# Fitting a nanobody to a Flavobacteriaceae PAS domain

This site on a PAS domain-containing protein from Flavobacteriaceae mixes charged side chains and exposed loop backbone with proline and aromatic rings. A binder has to cover the nonpolar parts while compensating any polar groups it takes away from water.

Target sequence: MKEAKRKTELKKVRTFANRFNWKNDLDAAFAEHEYEALIITDLDQTIRWVNEGFTTMTGYSKKFALNKTPKFLQGKKTSIASKKNIKEKITQGRPFKETIINYKKDKTPYTCEVKIIPLYNEKTTHFIAFEKQIV

Starting nanobody (VHH): QVQLVESGGGLVQAGGSLRLSCAASRSISSILIMGWYRQAPGKQRELVADIRITGNTYYADSVKGRFTIARDNAKNTAYLQMNSLKPEDTAVYYCNAITARRLFDGLWGQGTQVTVSS

Folding the sequences together gives this model.
């Protein structure tokens, strides 16, 4: 079940990725990192792809989330320091993890562990976030 | 599992040069970022320089123009050329590698002492 789900979602990510020719070891990334939601953004943090788990976790549809930044998940308890750290690490093109408070569509706050990995060919072109609710 | 072997440290006069090496036990073509941090007594470990698998480099402001980082995939080795060394460069230098299996904690070398005398 978990392995079959991982392989199916990796295949969907590779299908989306086909035109970008990413050189990452995605098999290793999917094997090594737990997730509920997957989000792929461009360099400006604009959402270009999400999995079904994103909708389950956040309550937002894929259609709503596409072509937006994740700013719509932020709210009163979302740390300014966490947002700044995420922006800095994305600018540096570094893999990182962060804990951030997000808000579901119904405004329920949740704590999210976010593991973000740069996706690259000859250059970094996108980021993929492996996200898991921890409380 | 990737292991890191560091070399090239030592004692040098101000204005001198040293070249640090960090050899990986496996192909570095799969290592996303290789680089060096340094730690002086009583100070926090700080990033000195790193190089991404894409070839892009980052340098701390305090070393820009004096230090150069490179990677040699054939030898599975990263190099830090340190020129125009200053006494404030004195520290233990630690190699760090961000790998596909250790993306967030990375792998650390044992460190090598660099001492710059005035």
């Amino acid at each position: 079940m978990k392995e079959a789900k991982r392989k199916t979602e990796l295949k969907k990510v590779r299908t989306f990725a086909n035109r970008f020719n990413w050189k990452n070891d995605l098999d290793a990334a999917f094997a090594e990192h737990e997730y509920e939601a997957l989000i792929i953004t461009d360099l400006d943090q604009t959402i270009r792809w999400v999995n079904e788990g994103f909708t389950t976790m956040t309550g937002y549809s894929k259609k709503f989330a596409l072509n937006k930044t994740p700013k719509f998940l932020q709210g009163k308890k979302t740390s300014i320091a966490s947002k700044k750290n995420i922006k800095e690490k994305i600018t540096q093109g570094r893999p990182f993890k962060e804990t951030i408070i997000n808000y579901k569509k119904d405004k329920t706050p949740y704590t999210c562990e976010v593991k973000i990995i740069p996706l690259y060919n000859e250059k970094t072109t996108h980021f993929i976030a492996f996200e898991k609710q921890i409380v | 599992q990737v292991q890191l072997v560091e070399s090239g440290g030592g004692l040098v006069q101000a204005g001198g040069s040293l070249r640090l090496s960090c050899a990986a036990s496996r192909s570095i073509s799969s290592i996303l970022i290789m680089g060096w941090y340094r730690q002086a007594p009583g100070k926090q470990r700080e990033l000195v320089a790193d190089i991404r698998i894409t070839g892009n480099t980052y340098y701390a402001d305090s070393v820009k123009g004096r230090f150069t980082i490179a990677r040699d995939n054939a030898k599975n080795t990263a190099y830090l050329q340190m020129n125009s060394l200053k006494p404030e460069d004195t520290a233990v230098y630690y190699c760090n590698a961000i790998t596909a299996r250790r993306l967030f904690d990375g792998l650390w070398g044992q460190g090598t002492q660099v001492t710059v005398s005035s």

Numbering is sequential along each chain and follows no antibody scheme. Each mutant was made from, and compared with, the best design so far, called the reference. All structures and outcomes were computed, not measured.

## 1. R101L

R101L was predicted to be roughly neutral for binding relative to the starting reference. In the binder's CDR3 loop, R101 had formed a salt bridge with target E32, whereas leucine simply rested against that residue. The charge pair therefore seemed dispensable, as exposed salt bridges often are. The swap was not kept.

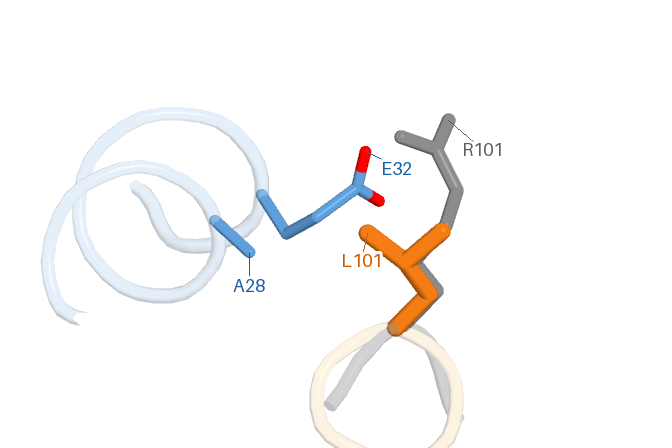
R101L beside target A28 and E32, with the old side chain gray, the new one orange and target residues blue. In every panel, a dashed line is a polar contact in that particular model; a bond that most other predictions lack is treated as absent in the text.

## 2. T54S

The T54S mutant performed worse than the reference in the predictions and was dropped. Binder T54, in CDR2, had nestled against target Y120, E122 and K123, but serine could not be placed reliably. Serine retains the hydroxyl, so threonine's methyl group may have helped seat the loop.

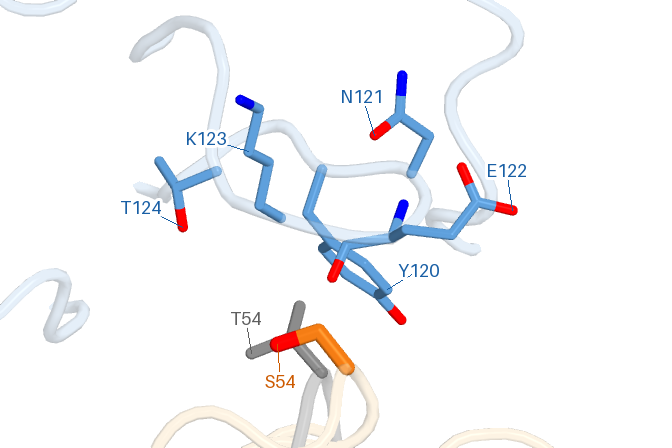
T54S with the target stretch from Y120 to T124.

## 3. L32D

With L32D on the binder, predicted affinity fell sharply, and the reference stood. The CDR1 leucine had lain against target Y120, while the aspartate's position was uncertain. Putting a strongly hydrated charge beside an aromatic ring was a plausible cost.

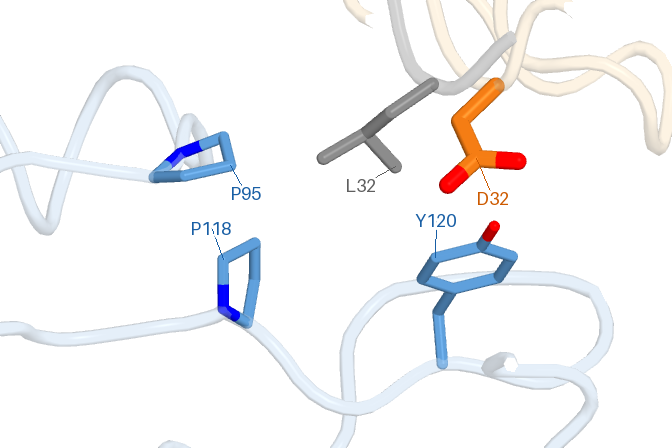
L32D near target P95, P118 and Y120.

## 4. T54L

T54L rendered the binder far less potent in the predictions and was discarded. Threonine's fit against target Y120, E122 and K123 gave way to no dependable arrangement. Since both smaller serine and larger leucine fared worse, this position probably favored threonine's compact, branched shape.

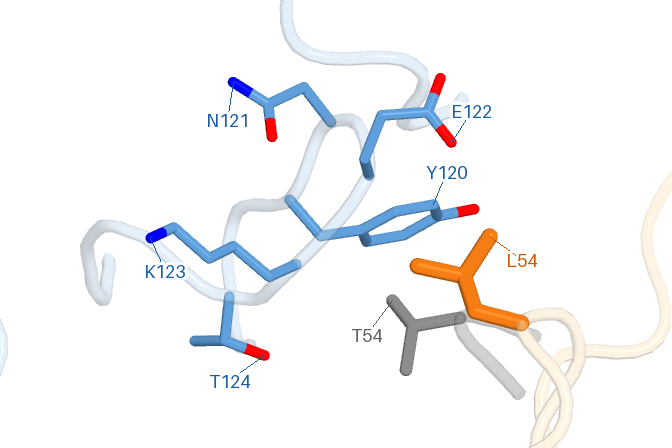
T54L alongside target Y120, N121, E122, K123 and T124.

## 5. I33F

Owing to I33F, the modelled complex strengthened, and this mutant became the reference. The CDR1 isoleucine had contacted target R94, whereas phenylalanine spread across G93, R94 and P95. Binder L47 also gained contact with target Q92, although binder L32 left target Y120. Broader coverage of the target loop probably outweighed that loss.

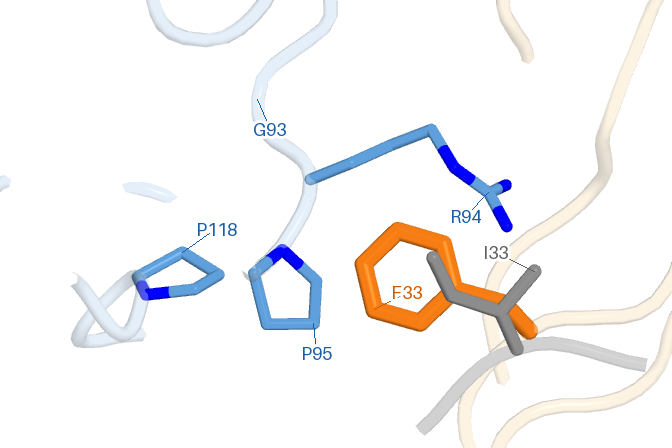
I33F with target G93, R94, P95 and P118.

## 6. A100E

A100E was expected to be detrimental to binding and was not carried forward. The CDR3 alanine had only grazed target E32, while glutamate pressed against target D25. Bringing like charges together in this acidic neighborhood may explain the decline.

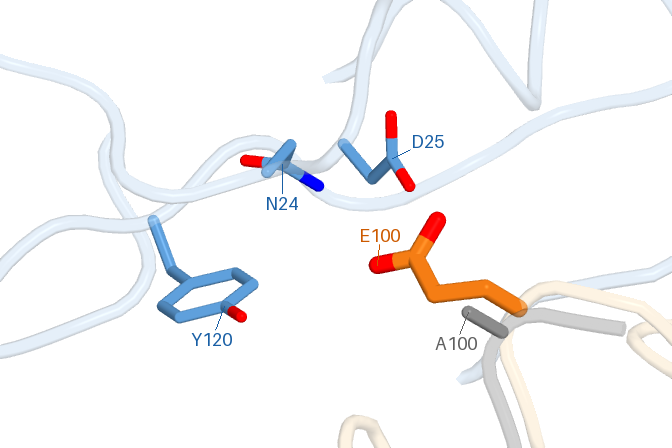
A100E near target N24, D25 and Y120.

## 7. I53A+Y58Q

Against the target, I53A+Y58Q was computed to perform far worse than the reference, so neither CDR2 swap was kept. Binder I53 had brushed target Y120, and alanine made no lasting contact. Glutamine stayed against target Q92, as binder Y58 had, and added a hydrogen bond to its backbone. Meanwhile, binder R52 traded its own bond to that backbone for bonds to target T124 and the G93 backbone. New hydrogen bonds thus did not ensure a gain, though the loss could not be assigned to either swap alone.

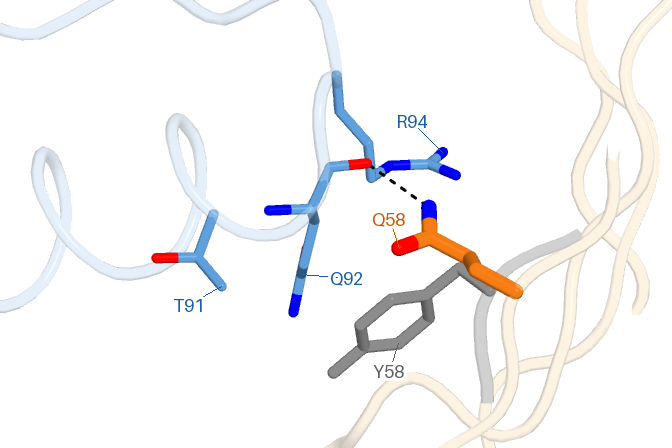
Y58Q with target T91, Q92 and R94.

## 8. N96K

With N96K, predicted affinity decreased, leaving the reference unchanged. At the base of CDR3, binder N96 had hydrogen-bonded to target R94, but lysine found no stable partner on the target. The binder's framework also let go, Y37 from target R94 and L47 from target Q92, while binder R52 ended up near the like charge of R94. New contacts from binder T54 and A100 to target K123 and D25, respectively, did not compensate. Extra positive charge probably disrupted the arginine's surroundings.

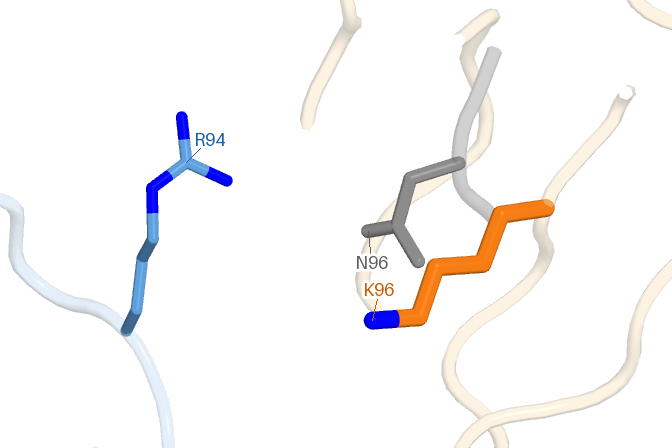
N96K beside target R94.

## 9. R52K

R52K made the nanobody a weaker predicted binder and was set aside. The CDR2 arginine had hydrogen-bonded to the backbone of target Q92, whereas lysine merely skimmed Q92, G93 and T124. Charge was conserved, suggesting that arginine's reach and flat, hydrogen-bonding guanidinium group mattered.

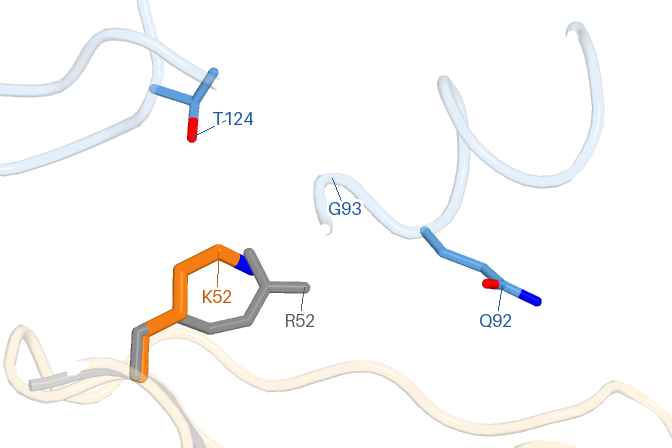
R52K among target Q92, G93 and T124.

## 10. I98L

Owing to I98L, the complex was predicted to strengthen, and the swap joined I33F in the reference. This CDR3 position went from lightly touching target R94 and P95 to sitting snugly against them. Binder F33 reached target P118. Target R94 gained close contact with binder D50 and a backbone hydrogen bond with binder N96, while losing its packing with binder Y37. Leucine and isoleucine are the same size, so the benefit likely came from where the side chain branches.

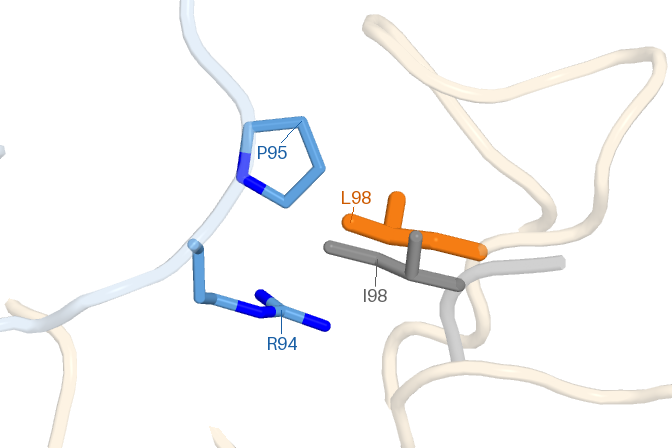
I98L beside target R94 and P95.

## 11. Y58N

Y58N was predicted to be highly detrimental and was rejected. Tyrosine had leaned on target Q92, which the shorter asparagine scarcely reached. The contacts that binder D50, N96 and L98 had just gained with target R94 also disappeared. The ring may therefore have braced the interface beyond its immediate neighbors.

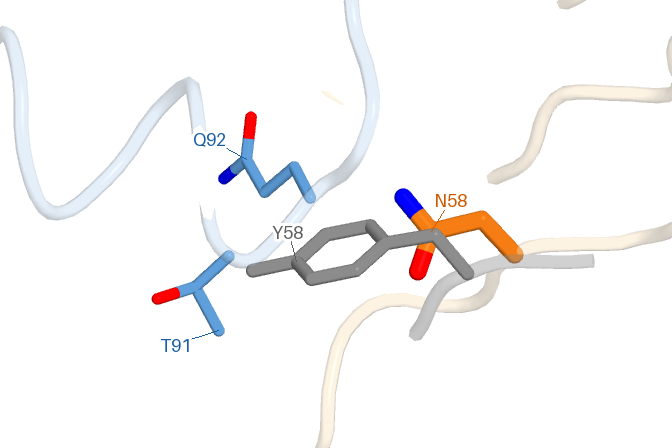
Y58N near target T91 and Q92.

## 12. I53V

The I53V mutant performed about on par with the reference in the predictions and was not adopted. Both side chains made only glancing contact with target Y120, so trimming a carbon apparently sacrificed little.

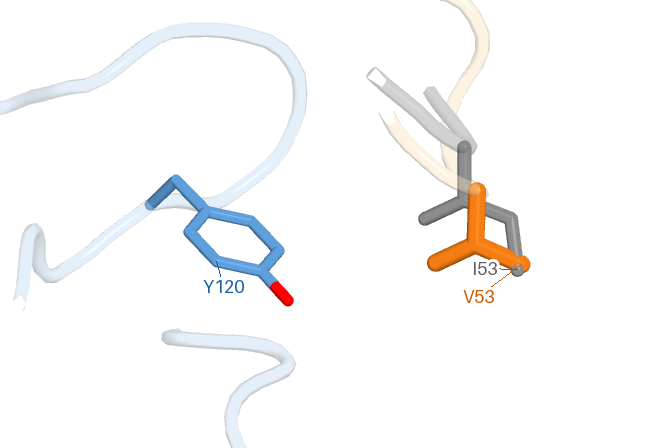
I53V beside target Y120.

## 13. R52S

With R52S, computed affinity decreased, and the reference was retained. By now, binder R52 was hydrogen-bonding to target T124 and the G93 backbone, while serine held no consistent contact. Binder F33 shifted from target P118 toward G93, and binder Y37 and L47 lost their respective links to target R94 and Q92. Binder L32 and I53 settled against target Y120 without making up the difference. As with lysine, the replacement seemed unable to reproduce arginine's bonding.

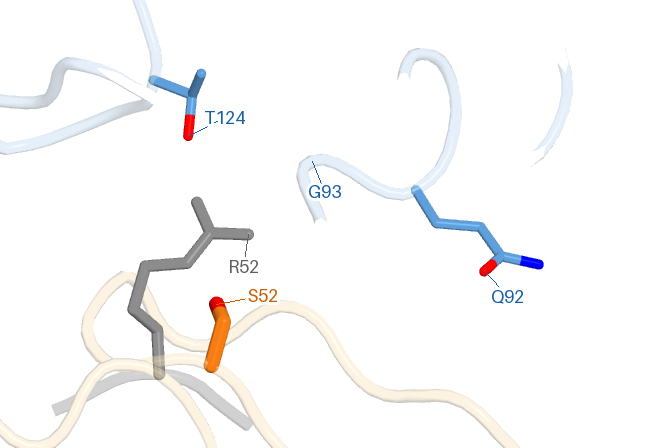
R52S with target Q92, G93 and T124.

## 14. F33N+L98Q

F33N+L98Q rendered the binder more potent in the predictions and became the reference. Binder F33 had covered target R94, P95 and P118, and binder L98 had covered the first two of these. Both new amides stayed against target R94, with N33 hydrogen-bonding to the target's G93 backbone and Q98 to its R94 and P95 backbone carbonyl region. Binder R52 also met target Y120, and binder D105 formed a salt bridge with target K97, although binder N96 lost its backbone bond with target R94.

Positions that had benefited from better nonpolar fit apparently did better still with groups that could both fit and hydrogen-bond. Neither swap was tested alone, so the credit belonged to the pair.

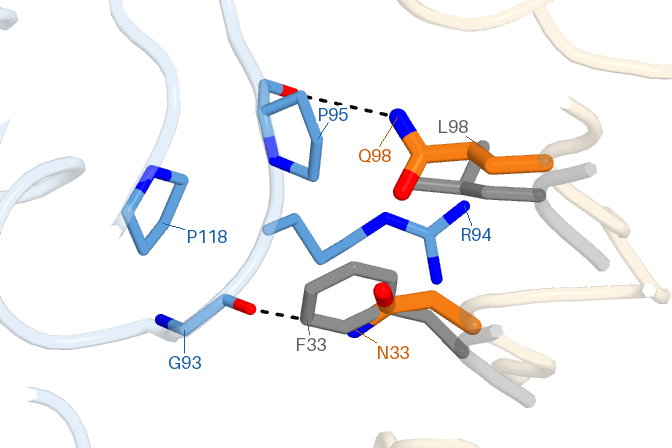
F33N+L98Q with target G93, R94, P95 and P118.

## 15. I53F

After I53F, the modelled complex stayed about as strong as before, and isoleucine was retained. Phenylalanine turned a marginal touch on target Y120 into fuller contact. The contacts did not explain why this brought no gain.

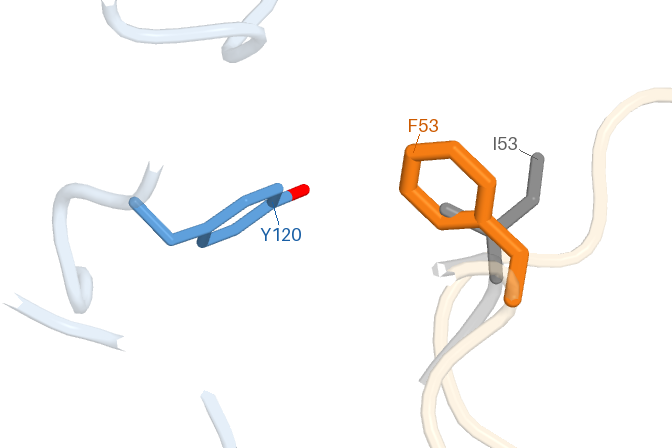
I53F next to target Y120.

## 16. Y58H

Y58H was predicted to be about neutral for binding and was not kept. Tyrosine had rested on target T91 and Q92. Histidine stayed against Q92 and hydrogen-bonded to the T91 backbone, while binder T54 lost its bond to the backbone of target E122. Set beside the asparagine mutant and, less cleanly, the glutamine-containing pair, this suggested that a flat ring was the useful feature.

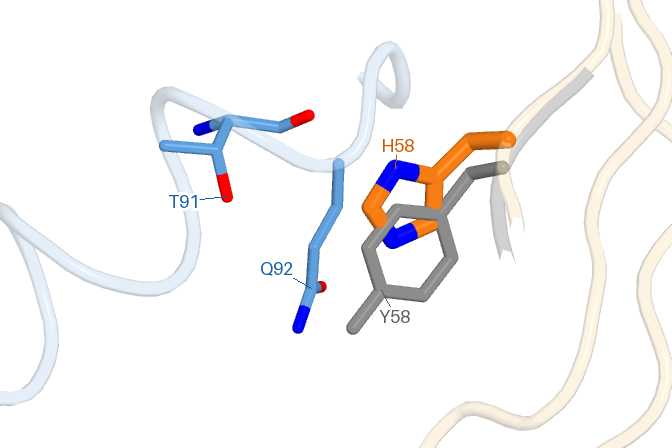
Y58H alongside target T91 and Q92.

## What this target wants from a binder

The best design was mutant 14, which differed from the start by I33N+I98Q. It was predicted to bind far better than the starting nanobody, with a confidently modelled interface.

Final sequence: QVQLVESGGGLVQAGGSLRLSCAASRSISSILNMGWYRQAPGKQRELVADIRITGNTYYADSVKGRFTIARDNAKNTAYLQMNSLKPEDTAVYYCNAQTARRLFDGLWGQGTQVTVSS

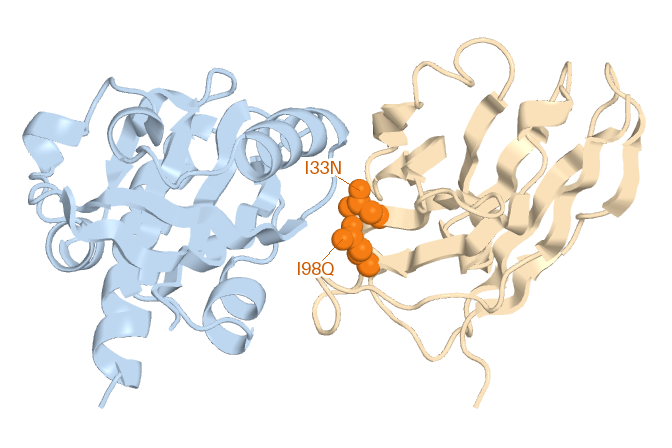
The whole final complex, with the target pale blue, the binder pale orange and the changed side chains N33 and Q98 as orange spheres.

The predictions favored surrounding target R94 with complementary partners: a salt bridge from binder D50, hydrogen bonds from Y37, N96 and Q98, and nonpolar contact from L47. Paired amides at binder positions 33 and 98 also engaged the neighboring target backbone. In CDR2, the predictions preferred arginine at 52, threonine at 54 and an aromatic ring at 58, while 53 accepted valine, isoleucine or phenylalanine. Binder L103 and F104 covered the target patch around P95 and I117, and binder D105 paired with target K97, but these binder positions were never varied.

The predictions argued against acids at binder positions 32 and 100, lysine at 96, lysine or serine at 52, resizing T54, and replacing the ring at 58 with a short amide.